A nanobody against an Emiliania huxleyi cold-shock domain

A phenylalanine lay exposed on a strand of the target, where separate loops of the starting nanobody converged on its ring. That target was a CSD domain-containing protein from the alga Emiliania huxleyi. Every structure and outcome here was computed, with no affinity measurement behind it.

Target sequence: MDPSLAPTEGGASPPPVEVPPPAPTSEETRYRGKVARWTADRGFGFIEPDDGGEDLFCHFSNILDGNALEAGSQVYDERRGKERAEQVTGGCQVETSRE

Starting nanobody: QVQLVESGGGVVQTGDSLMLSCTVSGHIFRNALLGWFRQTPRKQREFVAAIFRFIDFTIYGNSVKGRFTVSRDNAKNMVYLRMNSLKPEDTAVYFCAVTDASKYDPEEESGVAYWGQGTQVTVSS

The predicted pose of the binder on its target:
């Protein structure tokens, strides 16, 4: 008997049960602020930190969940740099200047 | 008190290059834009270019983009404007300027906190 007809091994197992990702614990480990200014055609602006200090530069490339900020909006920075915001959430999406 | 002193202006021909310098003395804002405006008769001062004091980010006016380069040397308290491919329409008095970028857009002449005295650039055809 030619073994070329042997059954394939590998039962389908149920998909592995992924441990759900932990809920974000963002409240006390993120730097919160309010958008003071946003210059849409230049793609940057400034965030007024809640903990005080001078306003912090934010470029659109450092926004994780969009490509812009909205003045007056609350935003978070997951990693605060000295001169600029580095990993910002609370952004929005606007049409780019290529139009 | 902040003082700005420009140098490097002059008369050149169409197509030439020229570099302007600005000495910036005194204490300035954390979020300072160090830059250049230019003035022709009968027009408001036009934004040319700027660089943040501590952030490696530059801003150019549309009419000079690709031809002009702004740079700085913080150790020497200097701001530079290299102007390539000069045209007669670049003829103007060029002013060094310092703006608090957290409060004013770069193009806002009225937002400039400190001005230099200006240096004339004349481009002959």
């Amino acid at each position: 008997m030619d073994p070329s007809l042997a059954p394939t091994e590998g039962g389908a197992s149920p998909p592995p049960v992924e441990v759900p990702p932990p809920a974000p614990t963002s409240e006390e480990t993120r730097y919160r602020g309010k958008v003071a200014r946003w210059t849409a055609d230049r793609g940057f602006g400034f965030i007024e930190p809640d903990d005080g200090g001078e306003d912090l530069f934010c470029h659109f490339s450092n926004i994780l969940d969009g490509n812009a900020l909205e003045a007056g909006s609350q935003v978070y920075d997951e990693r605060r740099g000295k001169e600029r915001a580095e990993q910002v959430t609370g952004g929005c999406q606007v049409e780019t200047s290529r139009e | 008190q902040v003082q700005l002193v420009e140098s490097g202006g002059g008369v050149v021909q169409t197509g030439d290059s020229l570099m302007l310098s600005c000495t910036v003395s005194g204490h300035i804002f954390r979020n300072a834009l160090l830059g250049w405006f230019r003035q022709t008769p009968r027009k408001q001062r036009e934004f040319v270019a700027a660089i943040f004091r501590f952030i490696d980010f530059t801003i150019y006016g549309n009419s000079v983009k690709g031809r002009f380069t702004v740079s700085r040397d913080n150790a020497k308290n200097m701001v530079y404007l290299r102007m390539n491919s000069l045209k007669p329409e670049d003829t103007a008095v060029y002013f060094c300027a310092v703006t608090d970028a957290s409060k004013y857009d770069p193009e806002e002449e009225s937002g400039v906190a400190y001005w230099g005295q200006g240096t004339q650039v004349t481009v002959s055809s």

Numbering ran sequentially along each chain, without an antibody scheme. The phenylalanine was target F44, which formed an aromatic patch with F46 and F57. Around it lay the basic R37, R42 and R84 and the acidic E54, D55 and E83. The binder's CDR2 covered the patch with F52, I55, its own F57 and I59, while CDR3 reached the arginines through D105 and E107. All mutations were in the binder, and each step was compared with the current lead, the best design up to then.

The first step combined R30→K, F52→I and Y104→W, and predicted affinity was lower. In CDR1, K30 formed salt bridges with target E54 and E83, but the smaller I52 lost target F44 and F46, retaining only F57. Position 104 still just grazed target R37. In this combination, the lost packing may have outweighed the new charge pairs.

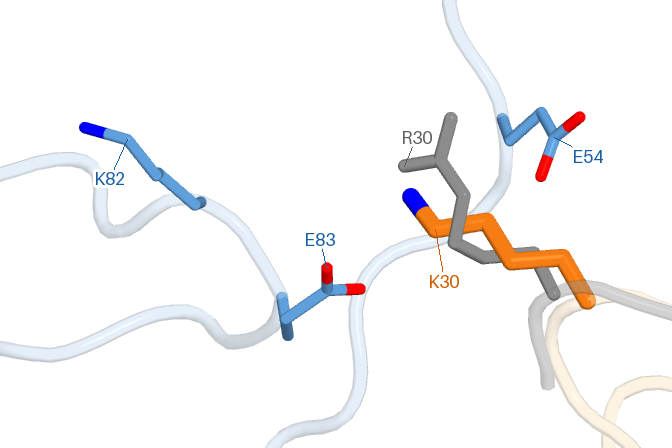
R30→K near target E54, K82 and E83, with the old side chain gray, the new one orange and target residues blue. In every panel, a dashed line is a polar contact in that particular model; the text goes by what most predictions agree on, which may be fewer bonds.

With R30→H, F54→L and T58→E, predicted binding was stronger. H30 stayed against target E54 and added a hydrogen bond to E83. In CDR2, L54 settled against that same glutamate, which the phenylalanine had hardly reached, while position 58 remained out of steady contact. A closer fit around E83 was a plausible explanation, and this design became the current lead.

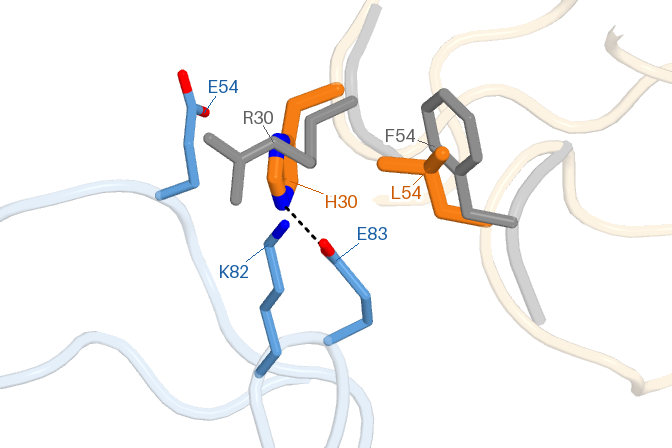
R30→H and F54→L beside target E54, K82 and E83.

Next came L54→I, F57→Y and A101→V, which lowered predicted affinity. Binder Y57 added a hydrogen bond to the backbone of target R42, and V101 gained target F44 and a backbone hydrogen bond to R37. However, I54, branching closer to the backbone than leucine, drew away from target E83, and H30 lost its bond there. Loosening that edge may have cost more than the additions returned.

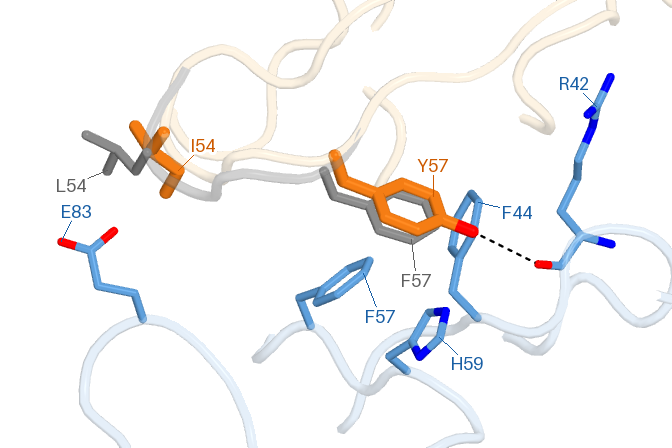
F57→Y and L54→I with target R42, F44, F57, H59 and E83.

The step carrying L54→I, I55→A, S102→R and D105→A gave much weaker predicted binding. No reliable pose emerged, so only the old contacts could guide interpretation. Binder I55 had rested on target F57 and R84, and D105 had bonded to R37 and T39; alanine could replace neither role well. R102 also put a positive charge where serine had adjoined target R37, a possible source of repulsion.

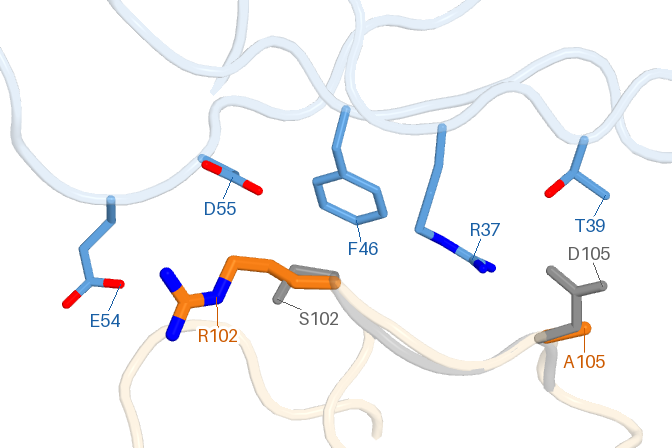
S102→R and D105→A laid onto the earlier pose, with target R37, T39, F46, E54 and D55.

After I55→F, F57→P and K103→R, predicted affinity was lower. Proline at binder position 57 still touched target F57 but no longer covered F44 or H59, probably because it lacked the aromatic ring's reach. F55 exchanged target R84 for E83, which H30 now leaned on and L54 left. R103 preserved the backbone hydrogen bond to target R37.

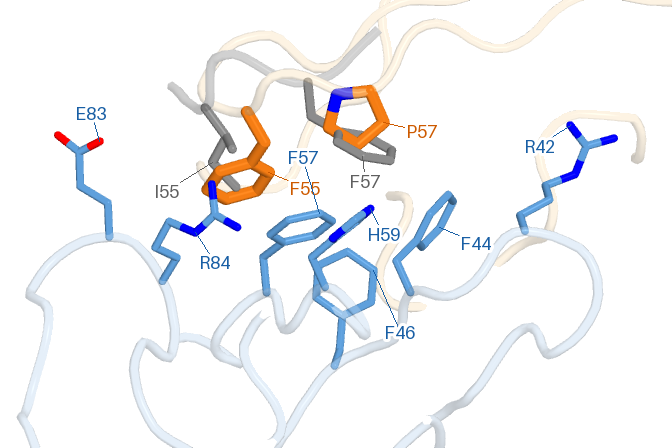
I55→F and F57→P among target R42, F44, F46, F57, H59, E83 and R84.

Predicted binding was weaker with H30→R, F52→I, L54→G and I55→V. I52 kept the whole aromatic patch this time, and V55 added target E83 and a backbone hydrogen bond to R84. R30 formed a salt bridge with target E54 but gave up the bond to E83, and glycine left no side chain at 54 to lie against it. Binder S102 also lost its backbone bond to R37. These losses may have masked any benefit.

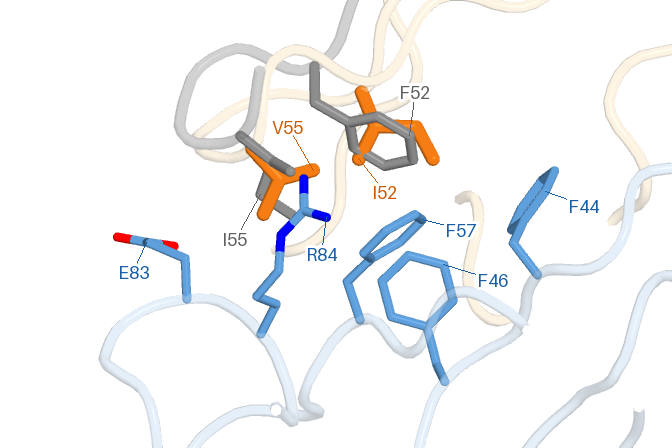
F52→I and I55→V against target F44, F46, F57, E83 and R84.

The following step joined F52→I and I55→V with D56→G, and predicted affinity was higher. V55 again met target F57, E83 and R84, with the backbone bond to R84. I52 held target F44 and F57 while releasing F46, and H30 lost its bond to E83. Position 56 made no steady contact, though glycine may have let the loop relax. The contrast with the previous step pointed to keeping H30 and L54, adding G56, or both. This became the current lead.

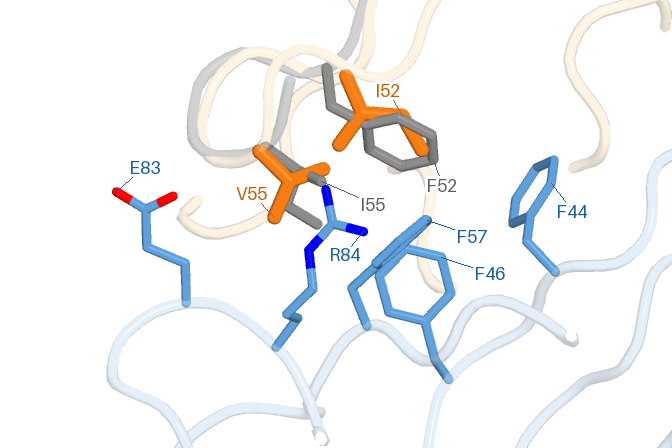
I55→V and F52→I with target F44, F46, F57, E83 and R84, the old binder laid onto the new pose.

F29→V, I59→R and A113→S together made predicted binding far weaker. Positions 29 and 113 had no steady target contact before or after, making 59 the likeliest cause. Isoleucine there had lain against target R42 and F44. Arginine lost F44 and brought like charge close to R42, and the neighbouring framework residue, binder Y60, lost its backbone hydrogen bond to R42.

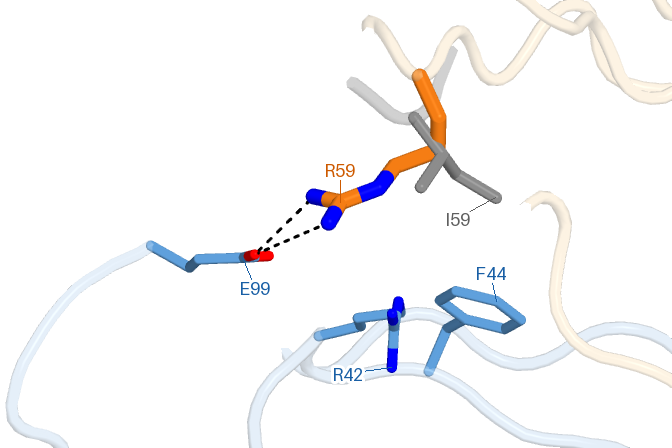
I59→R near target R42, F44 and E99.

Predicted affinity fell sharply with V55→W, K103→S and D105→N. The complex could not be modelled with confidence. Tryptophan may have been too bulky for valine's place among target F57, E83 and R84, and asparagine removed the charge that had paired with target R37. The replaced K103 had been only marginally in contact.

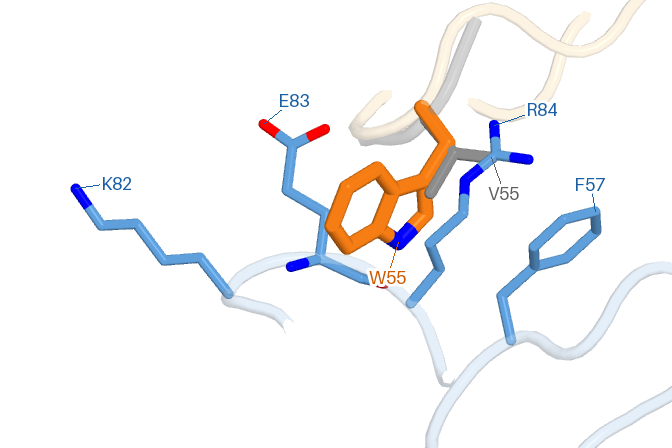
V55→W laid onto the earlier pose, beside target F57, K82, E83 and R84.

A step with R53→W, P106→E, V112→Y and A113→L gave higher predicted affinity. Only position 106 was in steady contact: proline had rested on target F44, whereas glutamate formed salt bridges with both R37 and R42. Binder D105 lost its bonds to R37 and T39, and E107 was no longer close to the like-charged target D41. An acid between the arginines seemed the best explanation, although the other mutations could have acted indirectly. All were carried into the current lead.

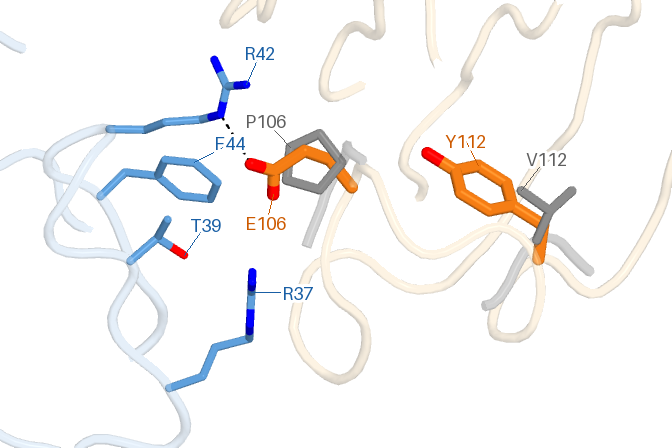
P106→E and V112→Y, shown with target R37, T39, R42 and F44.

Then L54→I, V55→S, I59→Y and A101→S yielded much lower predicted affinity. There was no trustworthy pose to inspect. The old side chains had all provided nonpolar packing, L54 and V55 around target E83, I59 on R42 and F44, and A101 on F46. Reshaping them or adding hydroxyl groups may have disturbed too much of the interface at once.

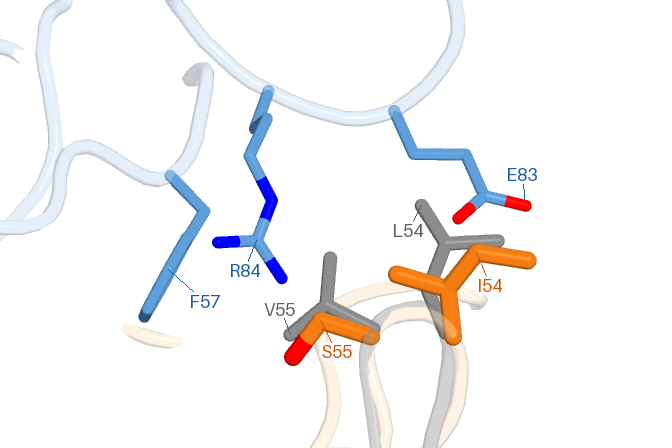
V55→S and L54→I laid onto the earlier pose, with target F57, E83 and R84.

For L54→T, I59→S, S102→I and E106→Q, predicted binding was far weaker. The binding arrangement was again uncertain. Glutamine could not reproduce the salt bridges to target R37 and R42, and small polar residues replaced the greasy ones at 54 and 59. Isoleucine may also have crowded serine's place beside target F46 and D55.

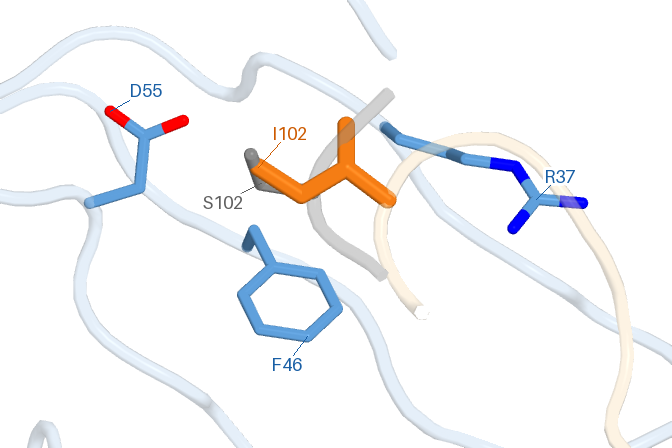
S102→I beside target R37, F46 and D55.

The combination I52→Y, Y104→G and D105→E brought a large drop in predicted affinity. Y52 regained target F46, yet binder E106 lost its salt bridge to R42. G104 remained at the fringe of target R37, and E105 had no steady contact. These changes hardly explained so large a drop, though glycine might have loosened the CDR3 segment presenting E106.

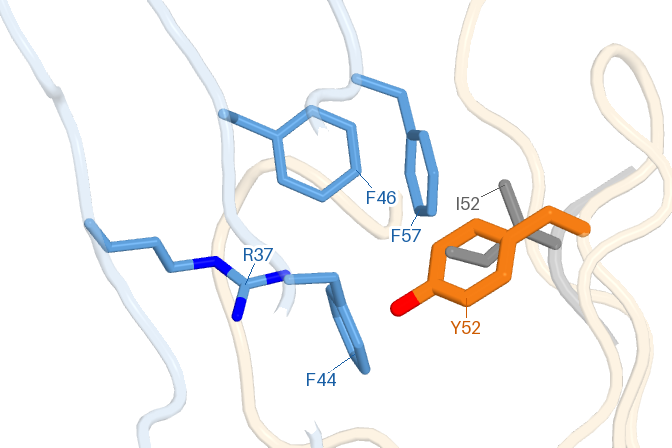
I52→Y with target R37, F44, F46 and F57.

Much weaker predicted binding followed I59→Y, S102→F and Y104→L. No convincing complex was obtained. Large rings replaced binder I59, next to target R42 and F44, and S102, next to F46 and D55, so crowding was plausible at either place. Y104 had scarcely touched the target, though it might have supported its loop.

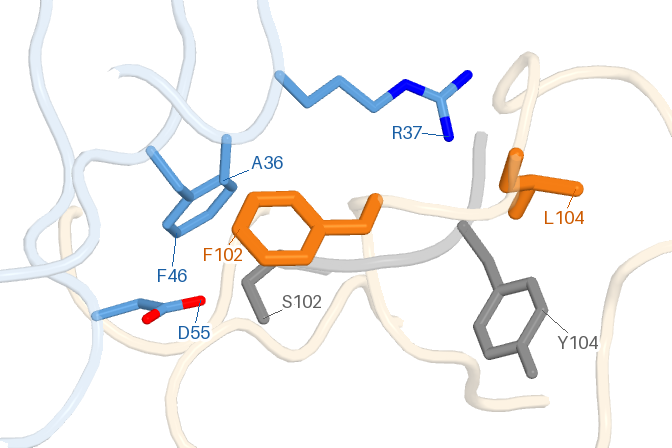
S102→F and Y104→L near target A36, R37, F46 and D55.

With I52→V, I59→P and K103→S, predicted affinity was far lower. Both V52 and P59 lost target F44, keeping only F57 and R42 respectively. Position 103 stayed peripheral, and binder S102 gained a hydrogen bond to target D55. That bond apparently could not make up for uncovering F44.

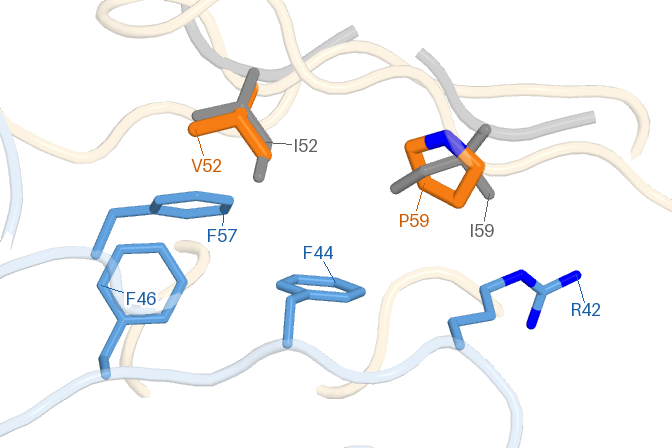
I52→V and I59→P around target R42, F44, F46 and F57.

F57→M, A101→L and K103→Q weakened predicted binding. Methionine kept the ring's partners, target F44, F57 and H59, while L101 added F44 and Q103 remained marginal. Binder S102 and D105 regained bonds to target R37, but I52 lost F44, Y60 lost its bond to R42, and S102 left D55. The contacts were mixed; a flexible chain may have seated CDR2 less well than a flat ring.

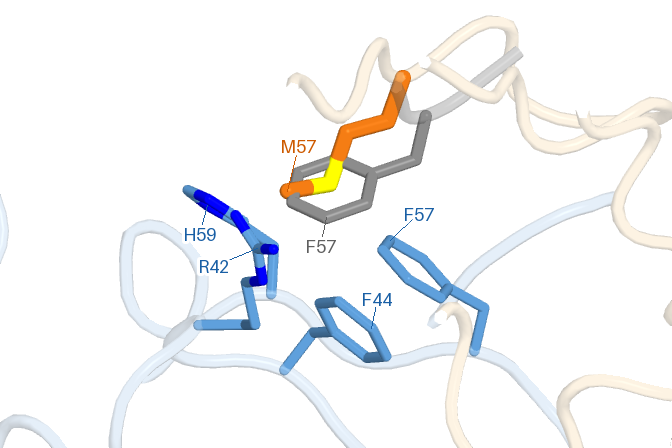
F57→M against target R42, F44, F57 and H59.

The best design overall came from the tenth step. It carried R30→H, F52→I, R53→W, F54→L, I55→V, D56→G, T58→E, P106→E, V112→Y and A113→L. Its predicted binding was much stronger than that of the start, with moderate confidence in the interface.

Final nanobody: QVQLVESGGGVVQTGDSLMLSCTVSGHIFHNALLGWFRQTPRKQREFVAAIIWLVGFEIYGNSVKGRFTVSRDNAKNMVYLRMNSLKPEDTAVYFCAVTDASKYDEEEESGYLYWGQGTQVTVSS

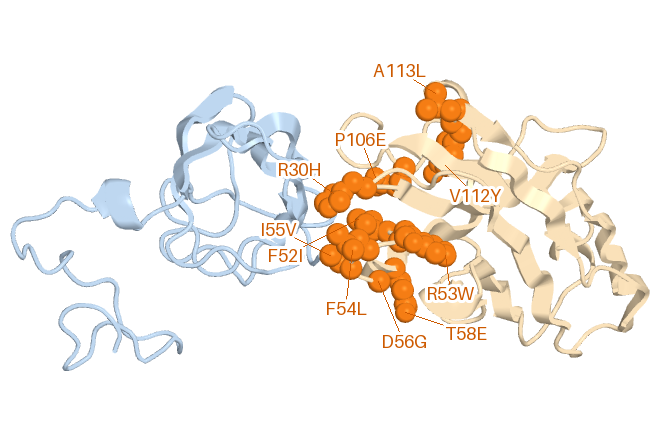
The whole final complex, with the target pale blue, the binder pale orange and side chains differing from the start as orange spheres.

Because mutations always came in groups, the preferences at single positions remained inferences. The predictions favored hydrophobic cover for target F44 and F57, supplied by binder I52, F57 and I59, with N31 and the small A101 and S102 on target F46. Along the target's E83 and R84 edge they favored the aliphatic L54 and V55, with H30 nearby on E54. Target R37 and R42 were best met by acids, E106 reaching both and E107 reaching R42, alongside backbone hydrogen bonds from binder A101 and Y60.

The predictions disfavored combinations that replaced binder F57 or I59, enlarged S102, swapped out L54, or removed the acid facing target R37. Above all, they argued against leaving target F44 poorly covered or placing positive charge beside its neighbouring arginines.